# Substitutions in an antibody Fv against dehydratase ustZ

The target was dehydratase ustZ from Sordariomycetes, possibly a single domain of it.

Target sequence: MASHHQLLCLNILGFRKPGISTEDYRNYMVNVHAPLVAGLMEKYGFLHFTMSHASEQSPQLMDQLYDAQFANTASYDCCVQIVFPSIECFVNMKADPYFKQTVGPDHEKFADTKRSQMMIGWFSPLLINGQQTDSLSAAE

Starting Fv, numbered sequentially along each chain: VH: QVQLQESGPGLVAPSQSLSITCTVSGFLDKYGVDNWVRQPPGKGLEWLGMIDNPGITRYNSALKSRLSISKDNSKSQVFLKMNSLHTDDTARYYCARLESPDSHYWGQGTTVTVSS VL: DIVLTQSPASLSASVGETVTITCRASGNIDKDLAWYQQKQGKSPQLLVYYASNLEDGVPSRFSGSGSGTQYSLKINSLQPDDFGSYYCQHDYGTLTFGGGTKLEIK

The predicted pose of the binder on its target:
């Protein structure tokens, strides 16, 4: 399958909409927004869709990891990773009427979309669910 | 193939309500968006509103106070209700199902005439 | 909400001519524009999606182009079957049509 040779990953660094709490931001994204779009991602052949969110505990957790190499902390509120086998998967999904009429507009409910930062690049699965992938094992 | 068939009243009096049913058949995409569009005689297309599979609705802002769109997924039917009819509401009413960037399906439309 | 302004509103042309219909959006729509053809007494039919992709079965004499706020539909070597009305369409949250262009035989 072409997907395991050159996978793309869109990374979205997001900021919460002014006036909502970090808890409401995460809850909306995970429990309301993600269910709106995840099945559409399946329709267009996406492979992974994950979110990580800053919490009230994040400063204390980072303190436990702190040293000179871990000193520069970011200020974004979430990181979304979306993995797909070709750019056409995402282009076609963005052009889908359901994405345009429902999913896209829903971003304004929780995100400060003008501050969002996008990066797209290669996805290299190395350790998944506690197990090394073929890519990592072959490097040995 | 997706097929759509509108069923409406034909003739309706001013100030009454319009109800139109769109029956959708064929192999349906789960994420299809059902739209209502009207066309007055000799004029252009006017979007009225939509409903998606989860049931989220959106409406033309100029008509929103008079419109209600609902559906019954078990019968594959989409419903348009428009209140407080005026003669300017005379038009051919279409349902249109959009399932992908290149998969757009339209019914034949049904003519509704609003007159005394 | 995005407003689509189509021009011209009507156009007379002869078989064999080339015509261009334009659609201007009130804000950047990033090629998210479709073109429809509607023949007299018929339902609209998709011609072009995402500004420039032809729907299956549409003759190659049709072409769409544009970016940002400016888009066009070009019809080379008009055939008798091409006369009718043309609409551009954009959707984001809501759906909107251009005002239409009636293409008539000269």
């Amino acid at each position: 399958m072409a997907s395991h040779h050159q996978l793309l990953c869109l990374n979205i660094l997001g900021f919460r909409k002014p006036g909502i709490s970090t808890e409401d931001y995460r809850n909306y994204m995970v429990n309301v927004h993600a269910p709106l779009v995840a099945g559409l991602m399946e329709k267009y052949g996406f492979l992974h869709f994950t979110m990580s969110h800053a919490s009230e505990q994040s400063p204390q957790l980072m303190d436990q990891l702190y040293d000179a190499q871990f000193a520069n902390t970011a200020s974004y509120d979430c990181c979304v990773q979306i993995v797909f086998p070709s750019i056409e998967c995402f282009v076609n999904m963005k052009a889908d009427p359901y994405f345009k009429q429902t999913v896209g507009p829903d971003h304004e409910k929780f995100a400060d979309t003008k501050r969002s930062q996008m990066m797209i690049g290669w996805f290299s699965p190395l350790l998944i669910n506690g197990q090394q992938t073929d890519s990592l094992s072959a490097a040995e | 193939q997706v097929q759509l068939q509108e069923s409406g009243p034909g003739l309706v009096a001013p100030s009454q309500s319009l109800s139109i049913t769109c029956t959708v058949s064929g192999f349906l995409d789960k994420y299809g968006v059902d739209n209502w569009v009207r066309q007055p005689p000799g004029k252009g297309l006017e979007w009225l509103g939509m409903i998606d599979n989860p049931g989220i609705t959106r409406y033309n802002s100029a008509l929103k106070s008079r419109l209600s769109i609902s559906k019954d997924n078990s019968k594959s039917q989409v419903f348009l209700k428009m209140n407080s009819l005026h003669t300017d509401d005379t038009a051919r009413y279409y349902c249109a199902r959009l399932e992908s960037p290149d998969s757009h399906y339209w019914g034949q439309g049904t003519t509704v005439t609003v007159s005394s | 909400d995005i407003v689509l302004t189509q021009s011209p509103a009507s156009l007379s042309a002869s078989v064999g001519e080339t015509v261009t219909i334009t659609c201007r959006a009130s804000g950047n729509i990033d090629k998210d524009l479709a073109w429809y053809q509607q023949k007299q007494g018929k339902s609209p039919q998709l011609l072009v999606y995402y500004a420039s992709n032809l729907e299956d079965g549409v003759p190659s004499r049709f072409s769409g182009s544009g970016s940002g706020t400016q888009y066009s539909l070009k019809i080379n070597s008009l055939q008798p079957d091409d006369f009718g009305s043309y609409y551009c369409q954009h959707d984001y949250g809501t759906l909107t049509f251009g005002g239409g262009t009636k293409l008539e035989i000269k």

All structures and binding changes here were predicted by computer, not measured in the lab.

## Trial 1: light-chain Y92W

Light-chain Y92, in CDR-L3, packed on target G104 and P105 and hydrogen-bonded to the G104 backbone. Basically, Y92W left predicted binding about where it was, so the baseline stayed. Tryptophan lost the hydrogen bond but spread onto target F99 and K100, probably an even trade.

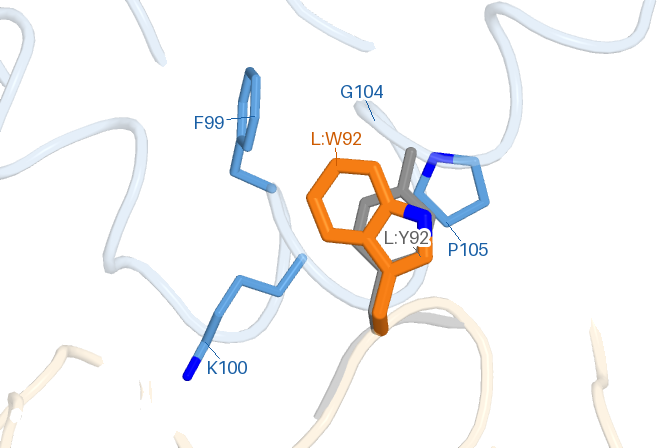
Light-chain Y92W beside target F99, K100, G104 and P105, with the old side chain gray, the new one orange and target residues blue. Here and below, any dashes link polar atoms that lie close in one sampled model; the text follows the consensus of the predictions, so the two can differ.

## Trial 2: light-chain D91L

Light-chain D91, in CDR-L3, packed on target K100 and Q101, with a salt bridge to the first and a hydrogen bond to the second. The D91L variant gave roughly equal predicted affinity and was not kept. Leucine gave up both polar bonds but reached target P97, while heavy-chain N35 and the light-chain G93 backbone bonded to target Q101, perhaps compensating.

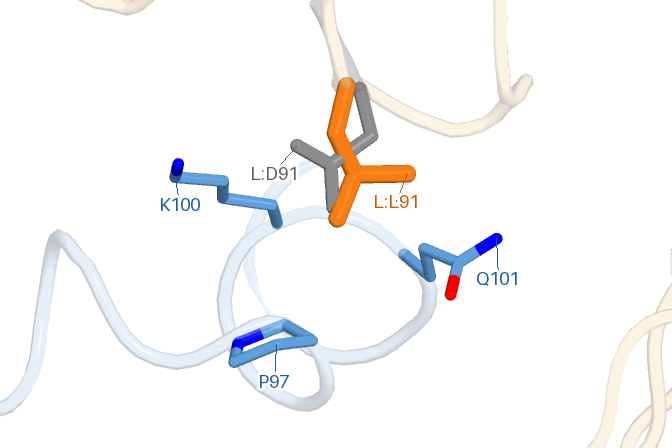
Light-chain D91L with target P97, K100 and Q101.

## Trial 3: light-chain G93Y

Light-chain G93, in CDR-L3, made a backbone-to-backbone hydrogen bond with target K100. As modelled, G93Y was a loss for binding and was dropped. Tyrosine kept that bond and added packing on target P105, so the contacts did not explain the loss.

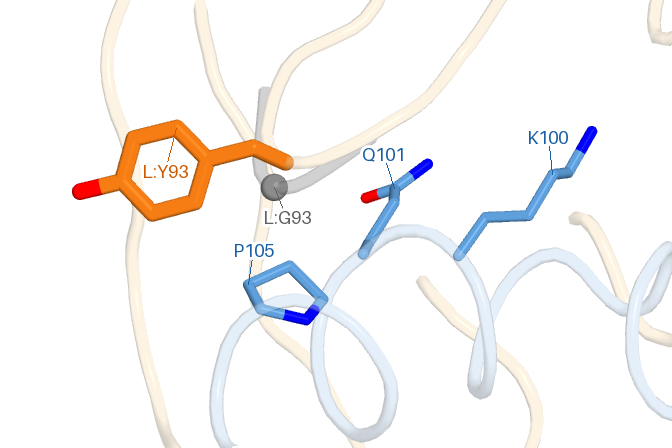
Light-chain G93Y with target K100, Q101 and P105.

## Trial 4: heavy-chain Y31M

Heavy-chain Y31, in CDR-H1, lay against target G39, L40 and Y98. Y31M was expected to weaken the complex greatly and was discarded. The variant could not be placed reliably on the target. A flexible methionine probably could not replace a broad, rigid ring on this nonpolar patch.

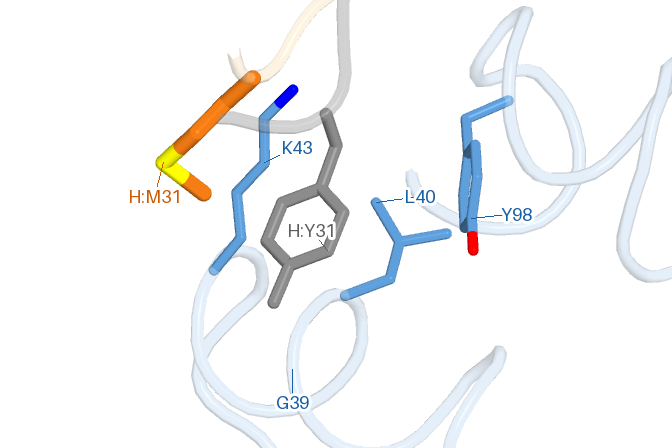
Heavy-chain Y31M laid onto the baseline pose, with target G39, L40, K43 and Y98.

## Trial 5: heavy-chain D52A

Heavy-chain D52, in CDR-H2, packed on target Y98 and hydrogen-bonded to target T102. D52A came out ahead in predicted binding and became the baseline. Alanine lost the bond but still touched target Y98, which gained a hydrogen bond from the backbone of heavy-chain N53, and heavy-chain I56 now packed on target T102. Removing a charge that was costly to bury may have let the loop settle closer.

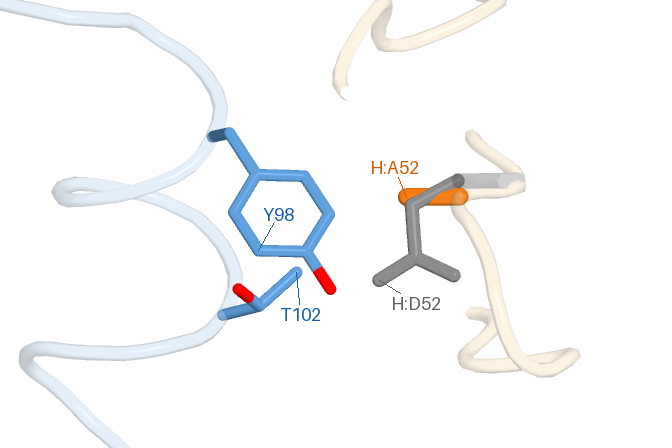
Heavy-chain D52A with target Y98 and T102.

## Trial 6: heavy-chain N53F

Heavy-chain N53, in CDR-H2, held target Y98 through that backbone hydrogen bond. With N53F installed, the Fv was predicted to be a superior binder, and it replaced the baseline. Phenylalanine preserved the bond and also packed on the target tyrosine, so added nonpolar contact was the likely benefit.

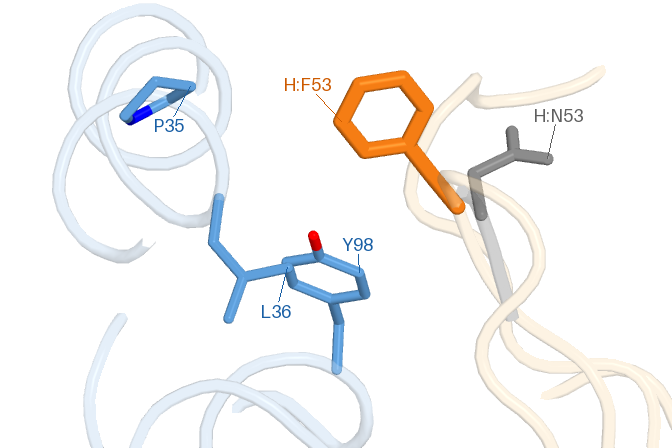
Heavy-chain N53F with target P35, L36 and Y98.

## Trial 7: heavy-chain I56V and L98G, light-chain Y92W and G93A

Heavy-chain I56 (CDR-H2) touched target L36 and T102, and heavy-chain L98 (CDR-H3) touched target P97. Light-chain Y92 covered target K100, G104 and P105, bonding to the G104 backbone, while light-chain G93 bonded to the target K100 backbone. Together, the four substitutions pushed predicted binding upward and were carried forward.

Valine kept only target T102, and glycine scarcely reached target P97. Tryptophan retained the packing without the hydrogen bond, while alanine kept its backbone bond and added target P105. Light-chain D91 lost its bond to target Q101. With several contacts lost, the gain had no obvious explanation, and no single substitution could be credited.

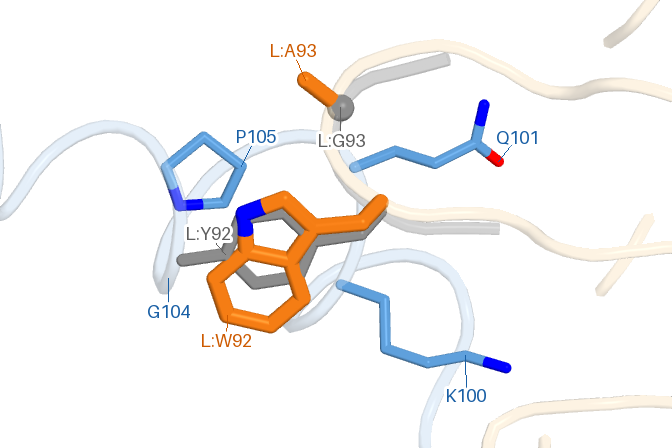
Light-chain Y92W and G93A with target K100, Q101, G104 and P105.

## Trial 8: heavy-chain P54S, V56S, R58Q and P101S

In heavy-chain CDR-H2, P54 touched target L36, V56 touched target T102, and R58 bonded to the target Q101 backbone. Heavy-chain P101, in CDR-H3, rested on target N92, A95 and D96. This variant showed a large loss of predicted affinity and was rejected. No dependable pose emerged. Replacing two prolines may have loosened the loops, though any of the four changes could have been responsible.

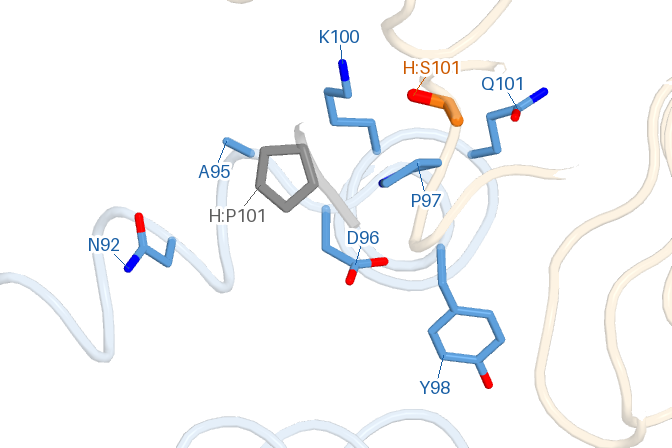
Heavy-chain P101S laid onto the baseline pose, with target N92, A95, D96 and P97 among the residues drawn.

## Trial 9: heavy-chain Y31V

Heavy-chain Y31 still covered target G39, L40 and Y98. Y31V was a major loss for modelled binding, so tyrosine stayed. As with methionine, the binding geometry was uncertain. Hydrophobicity alone seemed insufficient here, and the ring's size and shape probably mattered.

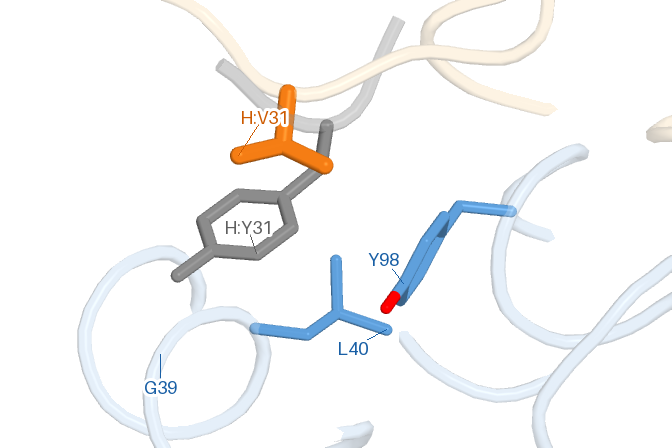
Heavy-chain Y31V laid onto the baseline pose, with target G39, L40 and Y98.

## Trial 10: light-chain A93P

Light-chain A93 bonded to the target K100 backbone and packed on target P105. A93P was expected to weaken the complex and was not kept. Proline still touched target P105 and made a backbone bond to target Q101, but lost the bond to target K100, plausibly because it lacks an amide hydrogen. Nearby packing also shifted, with light-chain W92 leaving target P105 for F99.

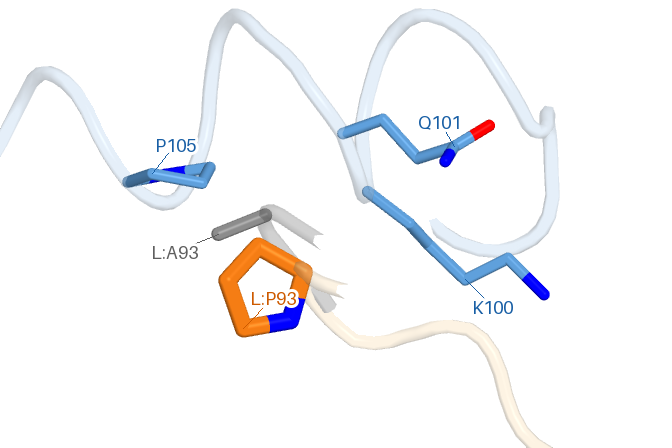
Light-chain A93P with target K100, Q101 and P105.

## Trial 11: heavy-chain R58F and G98T, light-chain D32E and A93L

Heavy-chain R58 bonded to the target Q101 backbone, and heavy-chain G98 grazed target P97. Light-chain D32 (CDR-L1) formed a salt bridge with target K100, while light-chain A93 contacted target K100 and P105. The combination fell far behind the baseline in predicted binding and was dropped.

Phenylalanine lost arginine's hydrogen bond, and light-chain D91 no longer packed on target Q101. Yet threonine packed on target P97, glutamate kept the salt bridge, and leucine added a backbone bond to target Q101. The missing arginine bond was one possible cause, but it was not isolated.

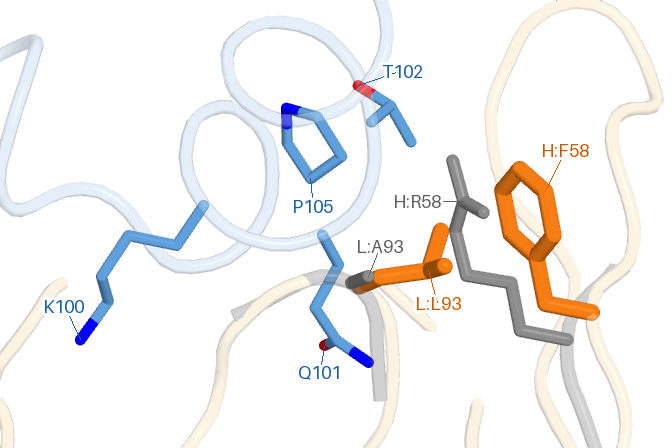
Light-chain A93L and heavy-chain R58F with target K100, Q101, T102 and P105.

## Trial 12: heavy-chain F53L, P54S, G98P and E99Q

Heavy-chain F53 and P54 packed on target Y98 and L36, respectively. In CDR-H3, heavy-chain G98 skimmed target P97, and the heavy-chain E99 backbone bonded to target K43. With these substitutions, the Fv was predicted to be a far inferior binder, and the baseline stood. Its position on the target was unresolved. Removing a ring and changing prolines in two loops could have spoiled the fit.

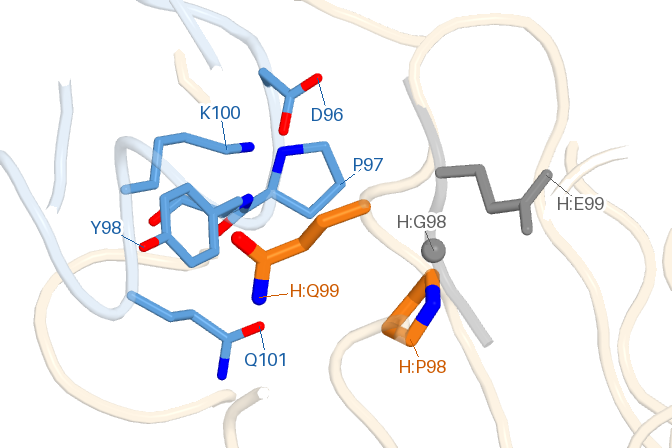
Heavy-chain E99Q and G98P laid onto the baseline pose, with target D96, P97, Y98, K100 and Q101.

## Trial 13: heavy-chain D29Q, E99D, S100R and P101L

Heavy-chain D29 (CDR-H1) made a salt bridge with target K43, which the heavy-chain E99 backbone also bonded. Heavy-chain S100 brushed target Y44, D96 and P97, and heavy-chain P101 packed on target N92, A95 and D96. The set pushed predicted binding sharply downward and was discarded. There was no trustworthy pose to inspect, but the removed charge or the added bulk in CDR-H3 might have contributed.

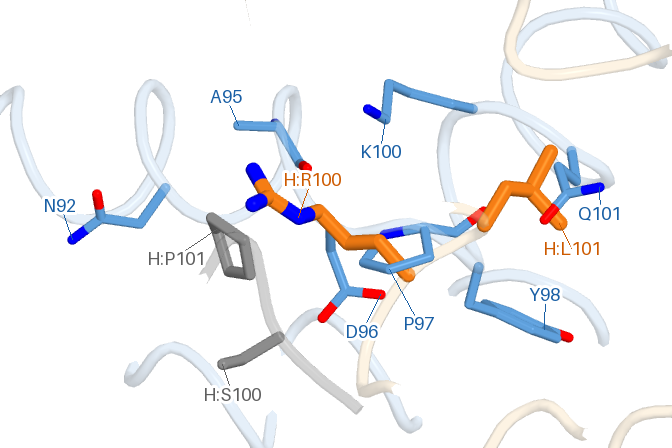
Heavy-chain P101L and S100R laid onto the baseline pose, with target N92, A95, D96 and P97 among the residues drawn.

## Trial 14: heavy-chain Y31P and N35L, light-chain D91E and A93V

Heavy-chain Y31 covered target G39, L40 and Y98, and heavy-chain N35 lightly touched target Q101. Light-chain D91 paired with target K100, and light-chain A93 contacted target K100 and P105. The variant suffered a large loss of predicted affinity and was rejected.

Proline left the tyrosine's patch and only grazed target K43, while leucine made no consistent contact. Glutamate and the valine backbone bonded to target Q101, but the salt bridges from light-chain position 91 and heavy-chain D29 disappeared. Losing the tyrosine may have sufficed, given its earlier single substitutions.

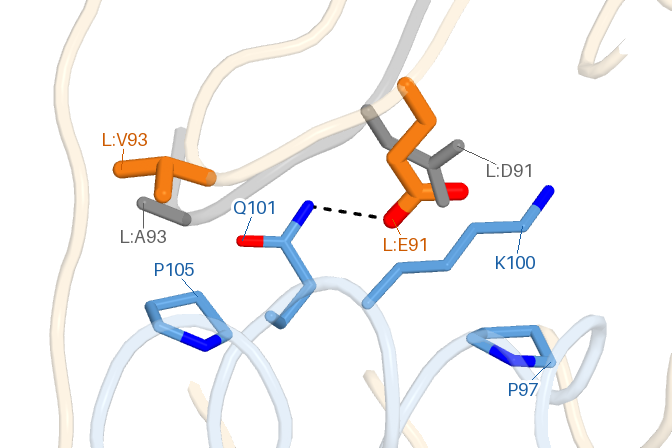
Light-chain D91E and A93V with target P97, K100, Q101 and P105.

## Trial 15: light-chain L95I

Light-chain L95, in CDR-L3, only just reached target Q101. L95I was essentially a non-event for modelled binding and was not adopted. Isoleucine packed on target Q101 and heavy-chain N35 bonded to it, but heavy-chain M50 and light-chain D91 stopped packing there. The changes apparently cancelled.

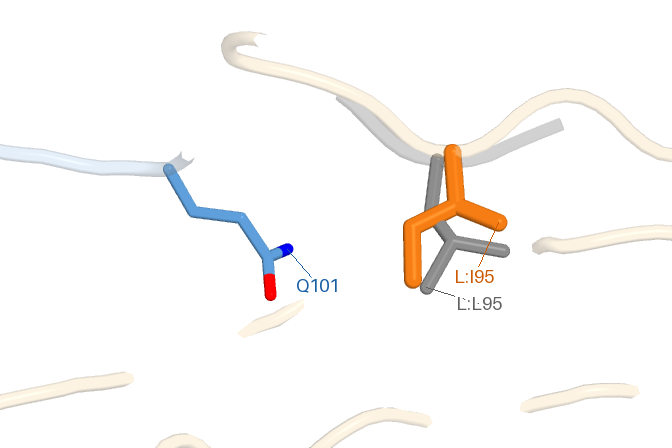
Light-chain L95I with target Q101.

## Trial 16: heavy-chain Y31V, R58Y and P101L, light-chain W92I

Heavy-chain Y31 lay on target G39, L40 and Y98, heavy-chain R58 bonded to target Q101, and heavy-chain P101 touched target N92, A95 and D96. Light-chain W92 covered target K100, G104 and P105. These substitutions were expected to weaken the complex severely and were not kept. No credible pose was found. Y31V alone had behaved similarly, so little could be inferred about the other three.

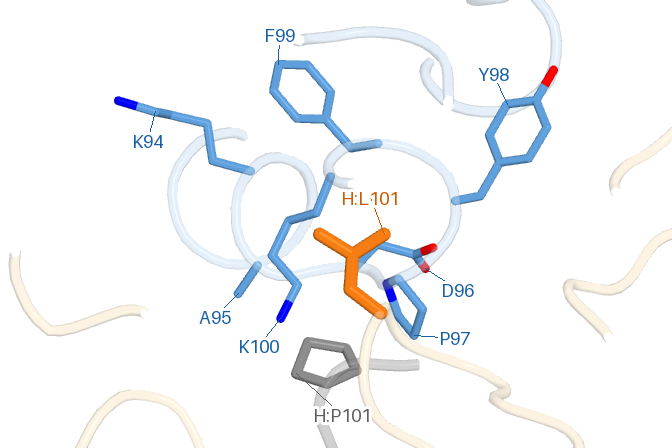
Heavy-chain P101L laid onto the baseline pose, with target A95, D96 and P97 among the residues drawn.

## The final design

The best design came from trial 7 and carried heavy-chain D52A, N53F, I56V and L98G with light-chain Y92W and G93A. It was predicted to bind far better than the starting Fv, with a confidently modelled interface.

Final sequence: VH: QVQLQESGPGLVAPSQSLSITCTVSGFLDKYGVDNWVRQPPGKGLEWLGMIAFPGVTRYNSALKSRLSISKDNSKSQVFLKMNSLHTDDTARYYCARGESPDSHYWGQGTTVTVSS VL: DIVLTQSPASLSASVGETVTITCRASGNIDKDLAWYQQKQGKSPQLLVYYASNLEDGVPSRFSGSGSGTQYSLKINSLQPDDFGSYYCQHDWATLTFGGGTKLEIK

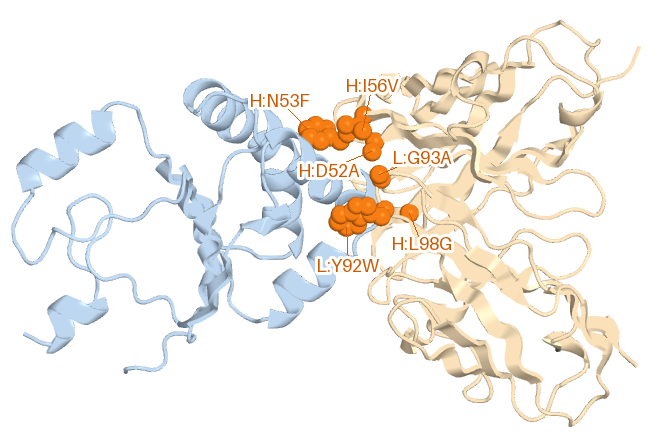
The whole final complex, with the target pale blue, the binder pale orange and side chains that differ from the start as orange spheres.

## What this target wants from a binder

The predictions favored nonpolar packing around target Y98: tyrosine at heavy-chain 31, which also covered target G39 and L40, a small uncharged residue at heavy-chain 52, and phenylalanine at heavy-chain 53. Heavy-chain V33 added packing on target P97 and Y98.

The favored design met target K43 and K100 with acidic residues at heavy-chain 29 and light-chain 32 and 91, although leucine was tolerated at light-chain 91. Tyrosine or tryptophan at light-chain 92 suited target G104 and P105. Light-chain 93 did best with a small residue whose backbone could bond to target K100.

The predictions argued most clearly against replacing heavy-chain Y31, and against tyrosine or proline at light-chain 93. Heavy-chain P54, R58, E99 and P101 also looked worth keeping, though they were changed only in combinations.